Engineer: The target is a PH domain-containing protein from Actinomycetes.

Target sequence: MSWSLDRRAEQEHPELLDVRNREHLWVTGRTLHRILDGHLPADEQVHELLMGAVGDARAVLAVTDHRAVIAAEPRGSGAAHCTDLPLDEVTEVEWTRHGPTGCVVLRTGGACHVLKHVELRHGPEVTERLAARVRAARTGAAAPQPASA

Starting minibinder sequence: MTEEEFILEQIAERYDYIKKQVPDMSEKDVKVAFKVAYHGVLWDLDEPAPSKEELEKMYKAFLEFMKERDGR

Predicted starting complex, target first:
């Protein structure tokens, strides 16, 4: 039960709770704060969140006007992994279904970044919106910069 | 009710939602859906990820729980 666990996030990152609630995610605000704090500029608004895995680690994909961030919890090593992908550097975004879940694939230059075990409820729709943001960023159809917001 | 029974009820609720999206799950699909549901419960409780041993133990308990719920 998460109702008492959200207090810290309500005070420090209310915008993440707004996205969490809109998308009906199975994660507390405290968990989102713990994983994403320090990886997002204070003036950068998160528009999308997906939960999944990178390898064997639980992970969150966060999408802003400027970037896609994949933050994975450490597993066994104590080191956290965070991948910051500016949208104008992403060349391809793809959704692939694998039975009861799916994968979001982002490609940059010669690198491939995969979020696995994404639920079917939100994965396809968020991936399509992410792909649209990537196309806009690559074609120069500029969105307002986070620093101006 | 025990803490384990509470967790199993939470897993089952999320599993049932996934099952509605995938009407013909294979045995492998059932285990994957369970893993997603269990991880979702743990994230909602701000609990650490389970070890492989803990995950397998909970999976066995989940299968027994679902059989009892289904009236067997």
């Amino acid at each position: 039960m998460s109702w008492s666990l959200d207090r810290r996030a309500e005070q420090e990152h209310p915008e993440l709770l707004d996205v969490r609630n809109r998308e009906h995610l199975w994660v507390t605000g405290r968990t989102l704060h713990r994983i994403l704090d320090g990886h997002l500029p204070a003036d950068e608004q998160v528009h999308e969140l997906l939960m999944g895995a990178v390898g064997d680690a639980r992970a969150v994909l966060a999408v802003t006007d400027h970037r896609a961030v994949i933050a994975a919890e450490p597993r066994g090593s104590g080191a956290a992994h965070c991948t910051d992908l500016p949208l104008d550097e992403v060349t391809e975004v793809e959704w692939t279904r694998h039975g009861p879940t799916g994968c979001v694939v982002l490609r940059t230059g010669g690198a491939c970044h995969v979020l696995k075990h994404v639920e079917l409820r939100h994965g396809p729709e968020v991936t399509e919106r992410l792909a649209a943001r990537v196309r806009a960023a690559r074609t120069g159809a500029a969105a307002p910069q986070p620093a101006s917001a | 009710m025990t803490e384990e029974e509470f967790i199993l009820e939470q897993i089952a609720e999320r599993y049932d939602y996934i099952k509605k999206q995938v009407p013909d799950m294979s045995e492998k699909d059932v285990k994957v859906a369970f893993k997603v549901a269990y991880h979702g419960v743990l994230w909602d409780l701000d609990e650490p990820a389970p070890s492989k041993e803990e995950l397998e133990k909970m999976y066995k308990a989940f299968l027994e729980f679902m059989k009892e719920r289904d009236g067997r």

Analyst: All structures and binding changes here are computed predictions, not laboratory measurements.

Engineer: Does Gln21Tyr, in the binder's first helix, bring about stronger binding than the starting design's?

Analyst: No, predicted binding weakens. Gln21 only grazes the target's Arg97 and Leu120. With tyrosine, the binder has no reliable placement, so contacts don't explain the loss. The starting design remains the incumbent, the best so far, on which each variant is built.

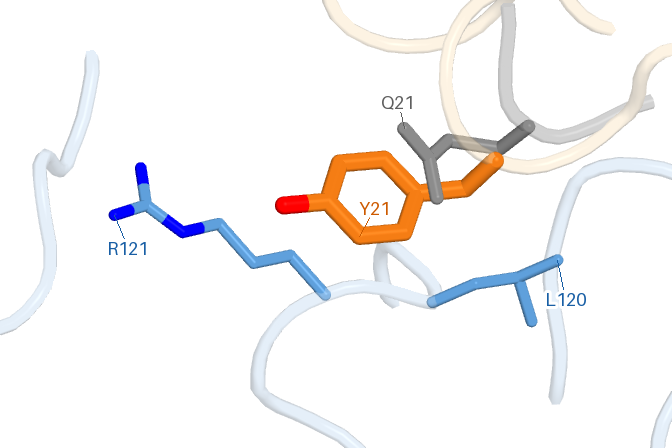
Binder Gln21Tyr, with the old side chain gray, the new one orange, and target Leu120 and Arg121 blue. Each close-up shows one of several predicted models, with close polar atoms joined by dashes; the text follows the consensus of the predictions, so the two can differ.

Engineer: I'm worried Trp43Leu, in the second helix, might wreck binding. Should I be?

Analyst: Yes, binding is predicted to worsen. Trp43 lies against target Val27, Thr31, Ile35, Met51, Arg58, Ala59 and Val60, with a backbone hydrogen bond to Thr31. The variant's pose is uncertain; in this setting, the smaller leucine may not make up for that broad coverage.

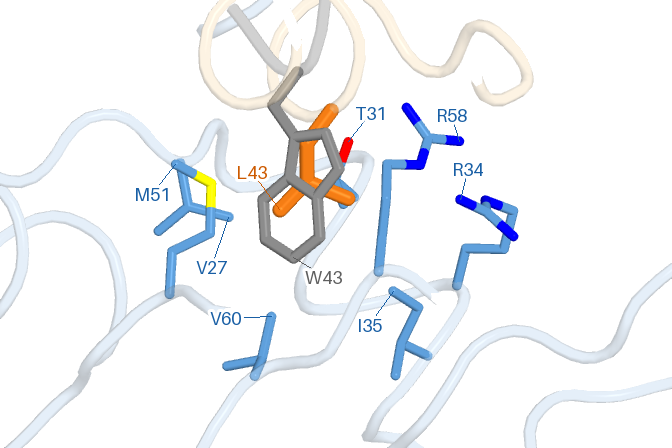
Binder Trp43Leu with target residues including Val27, Thr31, Met51 and Arg58.

Engineer: Relative to the incumbent, would Asp46Asn be expected to raise or lower binding?

Analyst: Lower it, most likely by a lot. This binder loop aspartate rests on target Arg30, hydrogen-bonds to Thr31 and forms a salt bridge with Arg34. Asparagine is similar in shape but neutral, and no convincing complex emerges, which suggests the charge matters.

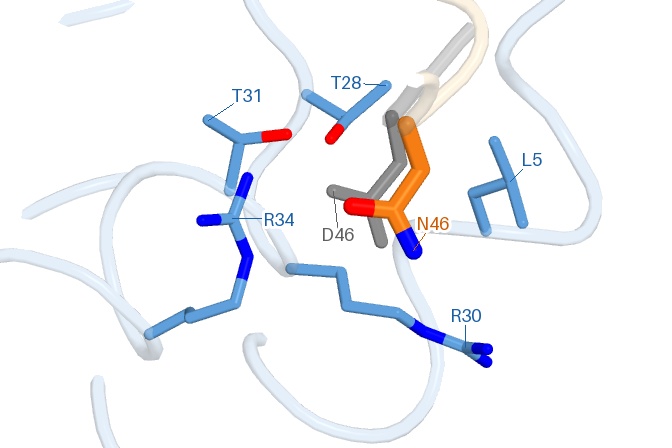
Binder Asp46Asn, overlaid on the earlier pose, with target Arg30, Thr31 and Arg34.

Engineer: Is the Tyr17Phe variant a stronger binder than the incumbent?

Analyst: No, it is predicted to be weaker. Tyr17, in the first helix, leans on target Trp26 and Arg121. Phenylalanine keeps the ring and drops the hydroxyl, so that polar group seems useful, though the variant cannot be placed with confidence.

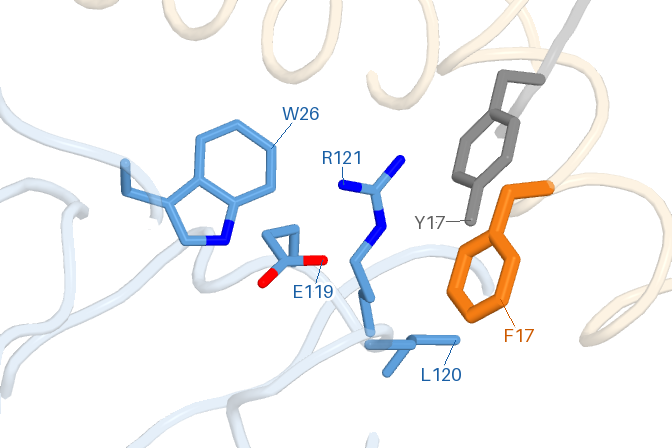
Binder Tyr17Phe with target Trp26, Glu119, Leu120 and Arg121.

Engineer: Does Arg14Gln, in the same helix, bring about stronger binding?

Analyst: No, modelled binding weakens. Arg14 lies against target Trp26, while glutamine leaves the docking unresolved. A long, positive side chain can pair favorably with an aromatic ring, which a shorter, neutral one may do less well.

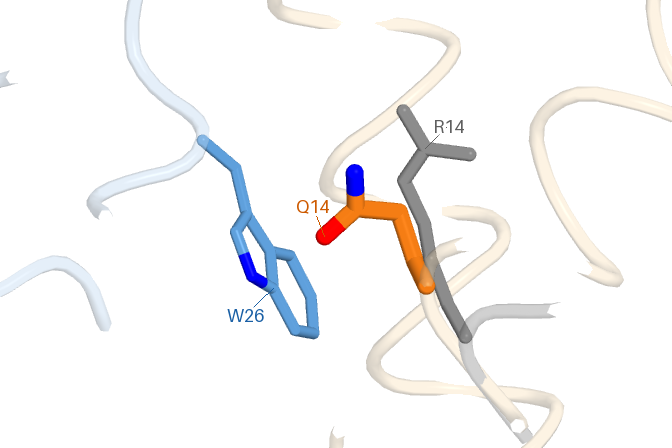
Binder Arg14Gln with target Trp26.

Engineer: Should I worry that Val22Tyr might spoil binding?

Analyst: Yes, binding is predicted to worsen. Val22, in the loop after the first helix, nestles against target Pro100. Tyrosine may be too bulky for that spot, but there is no dependable pose to confirm it.

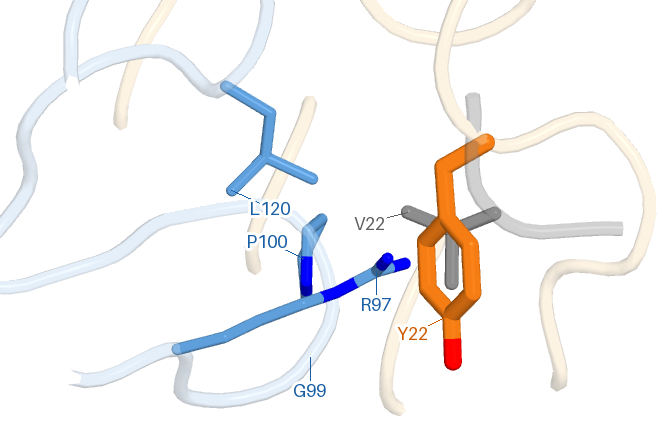
Binder Val22Tyr with target Arg97, Gly99, Pro100 and Leu120.

Engineer: Would Val22Phe together with Lys52Trp be expected to raise or lower binding?

Analyst: Lower it sharply, by prediction. In the incumbent, Val22 meets target Pro100, and Lys52, in the binder's third helix, just brushes target Asp56. The variant finds no clear fit. Bulk at position 22 is again a suspect, but either replacement could contribute.

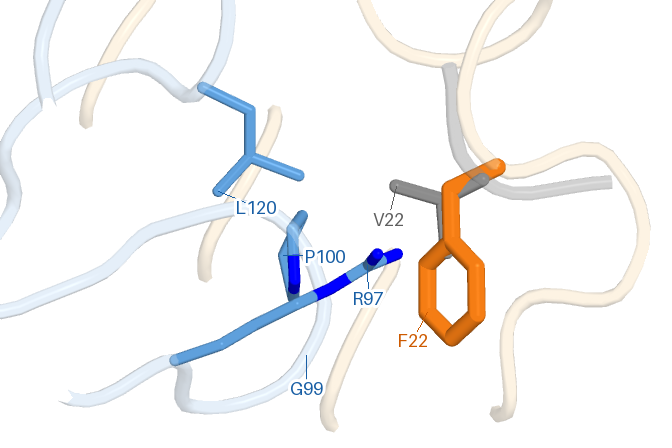
Binder Val22Phe, overlaid on the earlier pose, with target Gly99 and Pro100.

Engineer: Is the Arg14Ser variant a stronger binder?

Analyst: No, it is computed to be far weaker, with no trustworthy pose. Serine lacks both the charge and the reach that arginine brings to target Trp26, which may be why it fares even worse than glutamine.

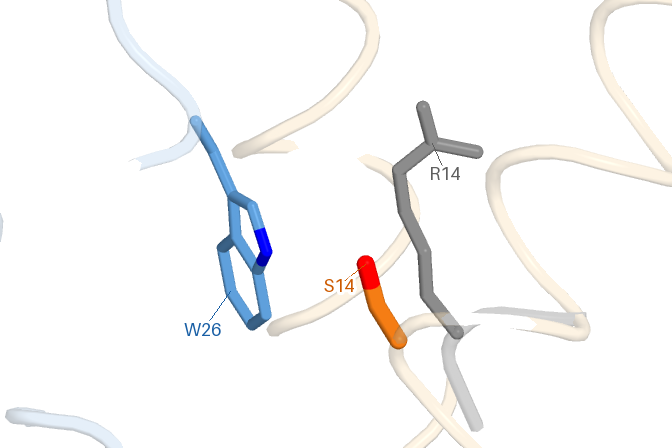
Binder Arg14Ser with target Trp26.

Engineer: Does Trp43Tyr with Lys52Asp bring about stronger binding?

Analyst: No, predicted binding weakens greatly. One replacement shrinks the ring covering the target patch around Val27 and Met51; the other puts a negative charge near target Asp56. Lost packing and repulsion are both plausible, but the new contacts are uncertain and the effects can't be separated.

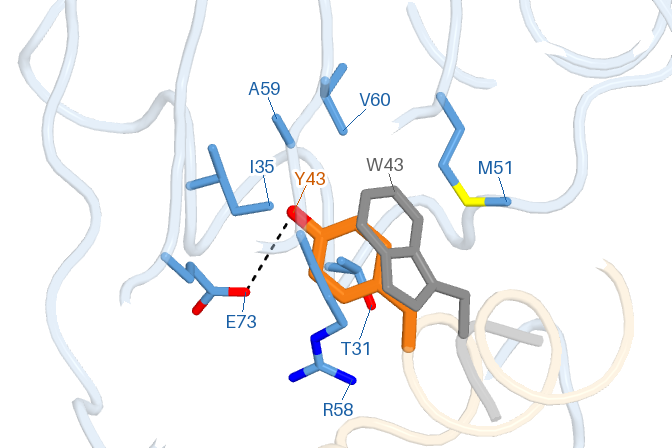
Binder Trp43Tyr with target residues including Thr31, Met51, Arg58 and Glu73.

Engineer: I'm worried about combining Trp43Tyr with Asp46Asn. Should I be?

Analyst: Yes, binding is predicted to be much worse, and the binder has no settled position. Asp46Asn alone, which removes the charge facing target Arg34, already causes a large loss, so this says little about the tyrosine.

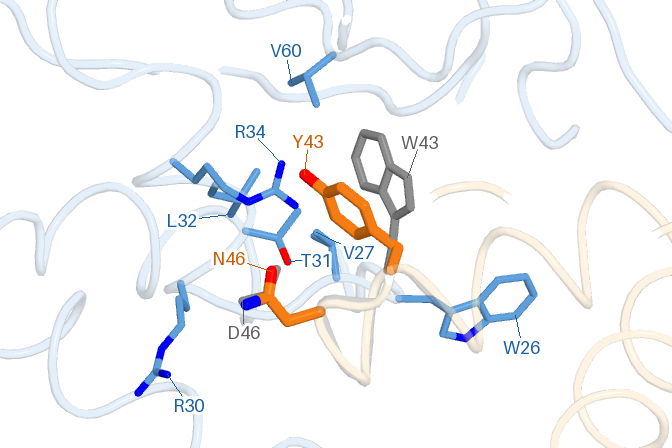
Binder Trp43Tyr and Asp46Asn, overlaid on the earlier pose, with target Val27, Arg30, Thr31 and Arg34.

Engineer: Relative to the incumbent, would Met25Val raise or lower binding?

Analyst: It is expected to lower it substantially. This binder loop methionine only skims target Pro100, and the valine variant cannot be docked reliably. So slight a contact doesn't explain so large a loss.

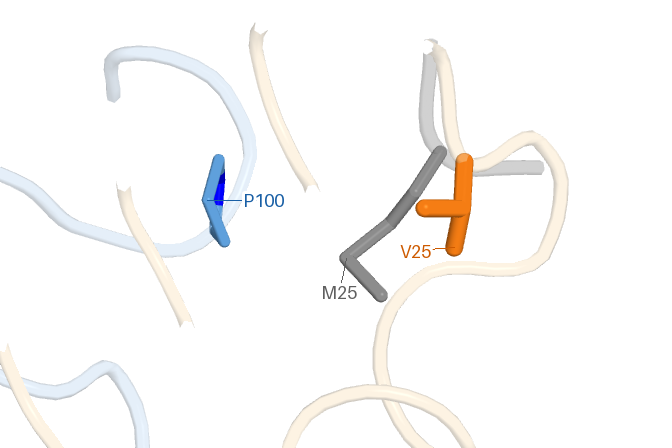
Binder Met25Val, overlaid on the earlier pose, with target Pro100.

Engineer: Is the Asp44Ser variant a stronger binder than the incumbent?

Analyst: Yes, it is predicted to be stronger, and it becomes the incumbent. Asp44, in the second helix, presses on target Trp26, whereas serine only brushes Trp26, Val27 and Thr28. Removing a carboxylate from beside an aromatic ring may relieve an unfavorable contact. The gain comes although binder Trp43 loses its backbone hydrogen bond to target Thr31.

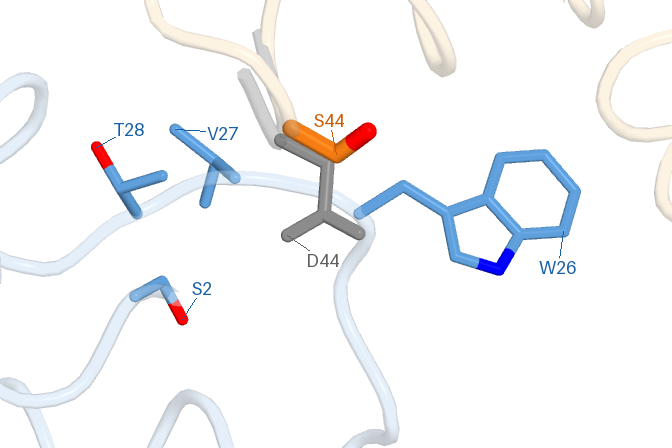
Binder Asp44Ser with target Trp26, Val27 and Thr28.

Engineer: With Ser44 in the binder, does Trp43Leu bring about stronger binding?

Analyst: Yes, much stronger binding is predicted, and this variant takes over as incumbent. Trp43 here covers its broad patch and hydrogen-bonds to target Glu73. Leucine keeps the packing against target Val27 and Arg58 and makes a backbone-to-backbone hydrogen bond with Thr28, though binder Tyr17 loses a hydrogen bond to target Arg121.

The same replacement hurts beside binder Asp44, so its effect depends on that neighbor. Perhaps the backbone can settle against the target loop only when both side chains are smaller.

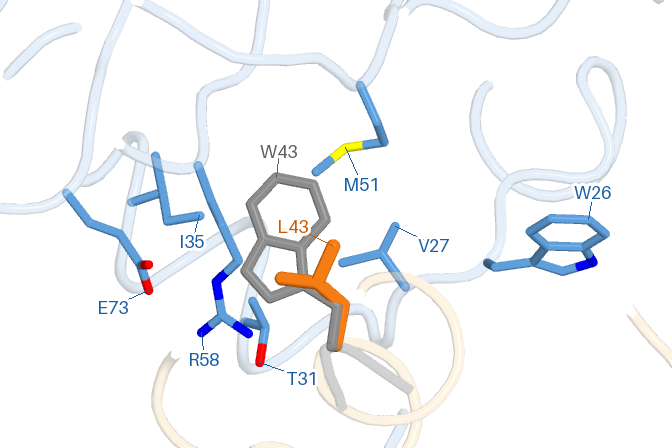
Binder Trp43Leu with target residues including Trp26, Val27, Arg58 and Glu73.

Engineer: I'm worried Pro48Asn might undermine binding. Should I be?

Analyst: Yes, binding is predicted to worsen severely. Pro48, in a binder loop, hardly meets target Arg58, and asparagine leaves the complex ill defined. Contacts don't explain it, but proline's rigidity may hold the neighboring binder residues in place.

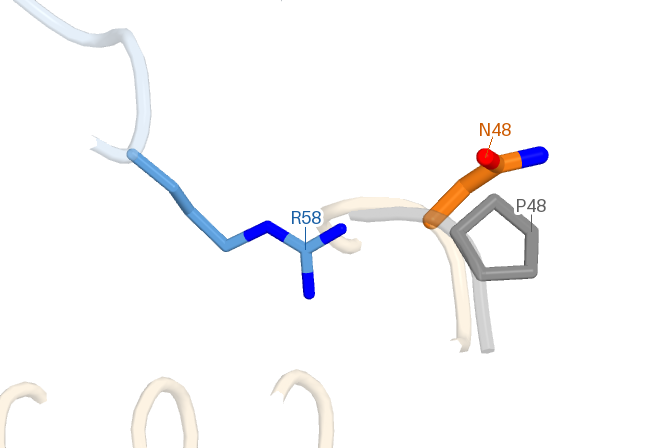
Binder Pro48Asn with target Arg58.

Engineer: Would Tyr17Gln plus Asp29Phe be expected to raise or lower binding?

Analyst: Lower it, most likely by a wide margin. The first removes a ring lying against target Trp26 and Arg121; the second adds bulk where the binder's second helix meets target Pro100. No reliable pose results, and neither replacement can be singled out.

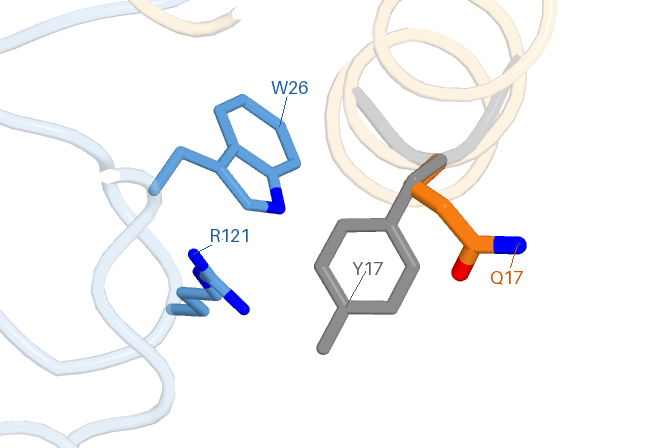
Binder Tyr17Gln, overlaid on the earlier pose, with target Trp26 and Arg121.

Engineer: Made on the present incumbent, is the Asp46Asn variant a stronger binder?

Analyst: No, it is again predicted to be far weaker, without a credible placement. Asp46 now hydrogen-bonds to target Thr28 and Thr31 and forms its salt bridge with Arg30. The partner arginine differs, but the negative charge appears to matter in both settings.

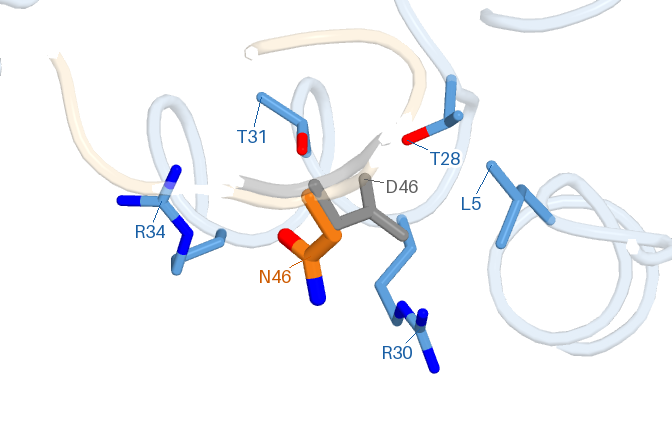
Binder Asp46Asn, overlaid on the earlier pose, with target Thr28, Arg30, Thr31 and Arg34.

Engineer: Does Gln21Tyr bring about stronger binding in this background?

Analyst: No, predicted binding roughly matches the incumbent's, so Gln21 stays. Glutamine rests on target Arg121 and hydrogen-bonds to its backbone. Tyrosine keeps the packing and loses that bond, while binder Tyr17 regains its own bond to Arg121. The two changes may offset each other here.

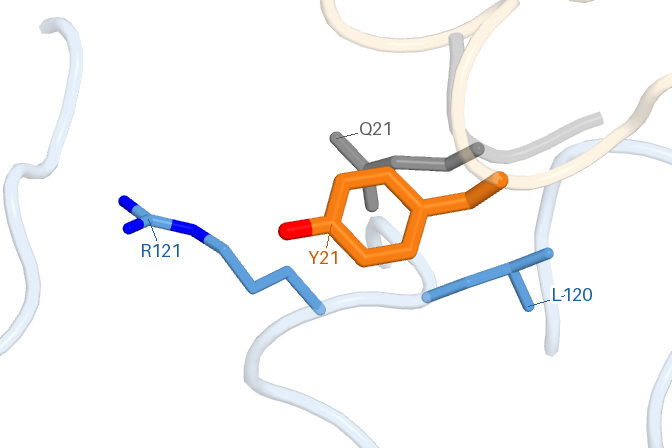
Binder Gln21Tyr with target Leu120 and Arg121.

Engineer: Should I worry about Glu9Asn with Arg14Lys, both in the first helix?

Analyst: No, they are predicted to enhance binding, and both pass into the incumbent. Position 9 has no lasting target contact before or after. Lysine, long and positive like arginine, still lies against target Trp26, and binder Tyr17 recovers its hydrogen bond to target Arg121. Which replacement is responsible is unresolved.

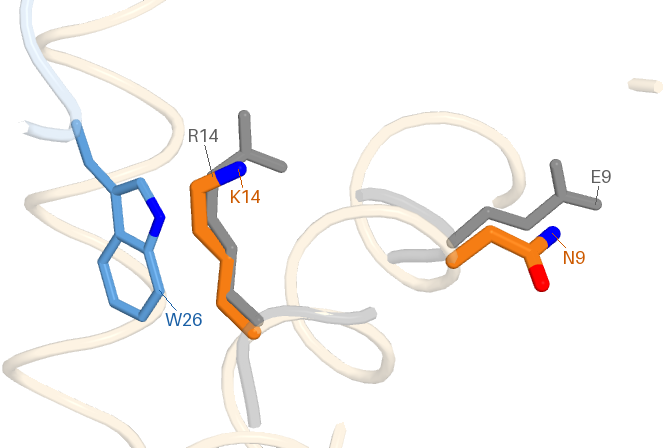
Binder Arg14Lys and Glu9Asn with target Trp26.

Engineer: Relative to that incumbent, would Ala33Ile be expected to raise or lower binding?

Analyst: Lower it, according to the prediction. Both residues touch target Pro100 from the second helix, and binder Leu43 even gains contact with target Met51. The contacts don't account for the loss, though the branched side chain may crowd the proline.

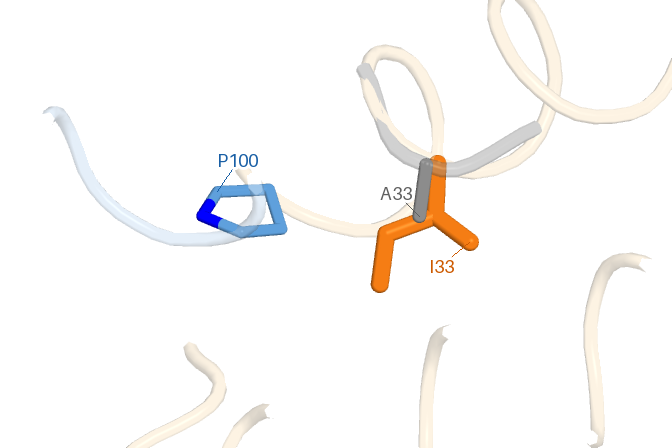
Binder Ala33Ile with target Pro100.

Engineer: Which design comes out best overall?

Analyst: The one carrying Glu9Asn, Arg14Lys, Trp43Leu and Asp44Ser. It is predicted to bind far better than the start, with a confidently modelled interface.

Final sequence: MTEEEFILNQIAEKYDYIKKQVPDMSEKDVKVAFKVAYHGVLLSLDEPAPSKEELEKMYKAFLEFMKERDGR

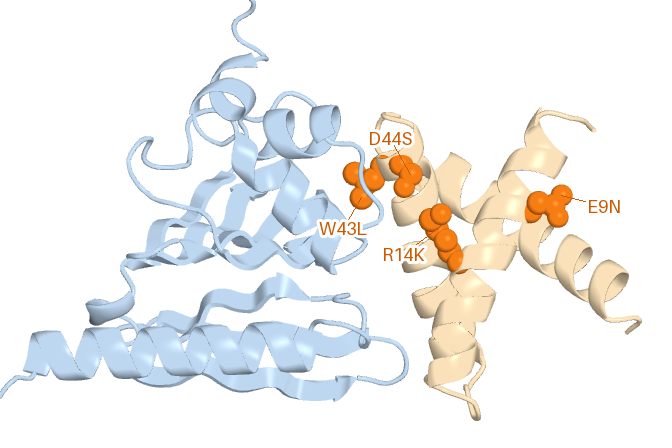
The whole final complex, with the target pale blue, the binder pale orange, and side chains that differ from the start as orange spheres.

Engineer: So what does this target want from a binder?

Analyst: Around target Trp26, the predictions favor a long, positive side chain at binder position 14, hydrophobic Ile18, and Tyr17 with its hydroxyl. Binder Tyr17 and Gln21 also hydrogen-bond to target Arg121. Target Pro100 is cupped by binder Val22, Met25, Asp29, Val32 and Ala33, a mostly nonpolar set best left at its present sizes.

Along target Val27 and Thr28, they favor binder Leu43 paired with a small Ser44, followed by a negative Asp46 facing target Arg30 and Thr31. Binder His39, Leu43, Glu47 and Ala49 hold target Arg58, with the binder's Pro48 kept in the loop.

They disfavor neutralizing binder position 46, shorter neutral residues at 14, aromatic rings at 22, valine at 25, isoleucine at 33, asparagine at 48, and leucine at 43 while aspartate remains at 44.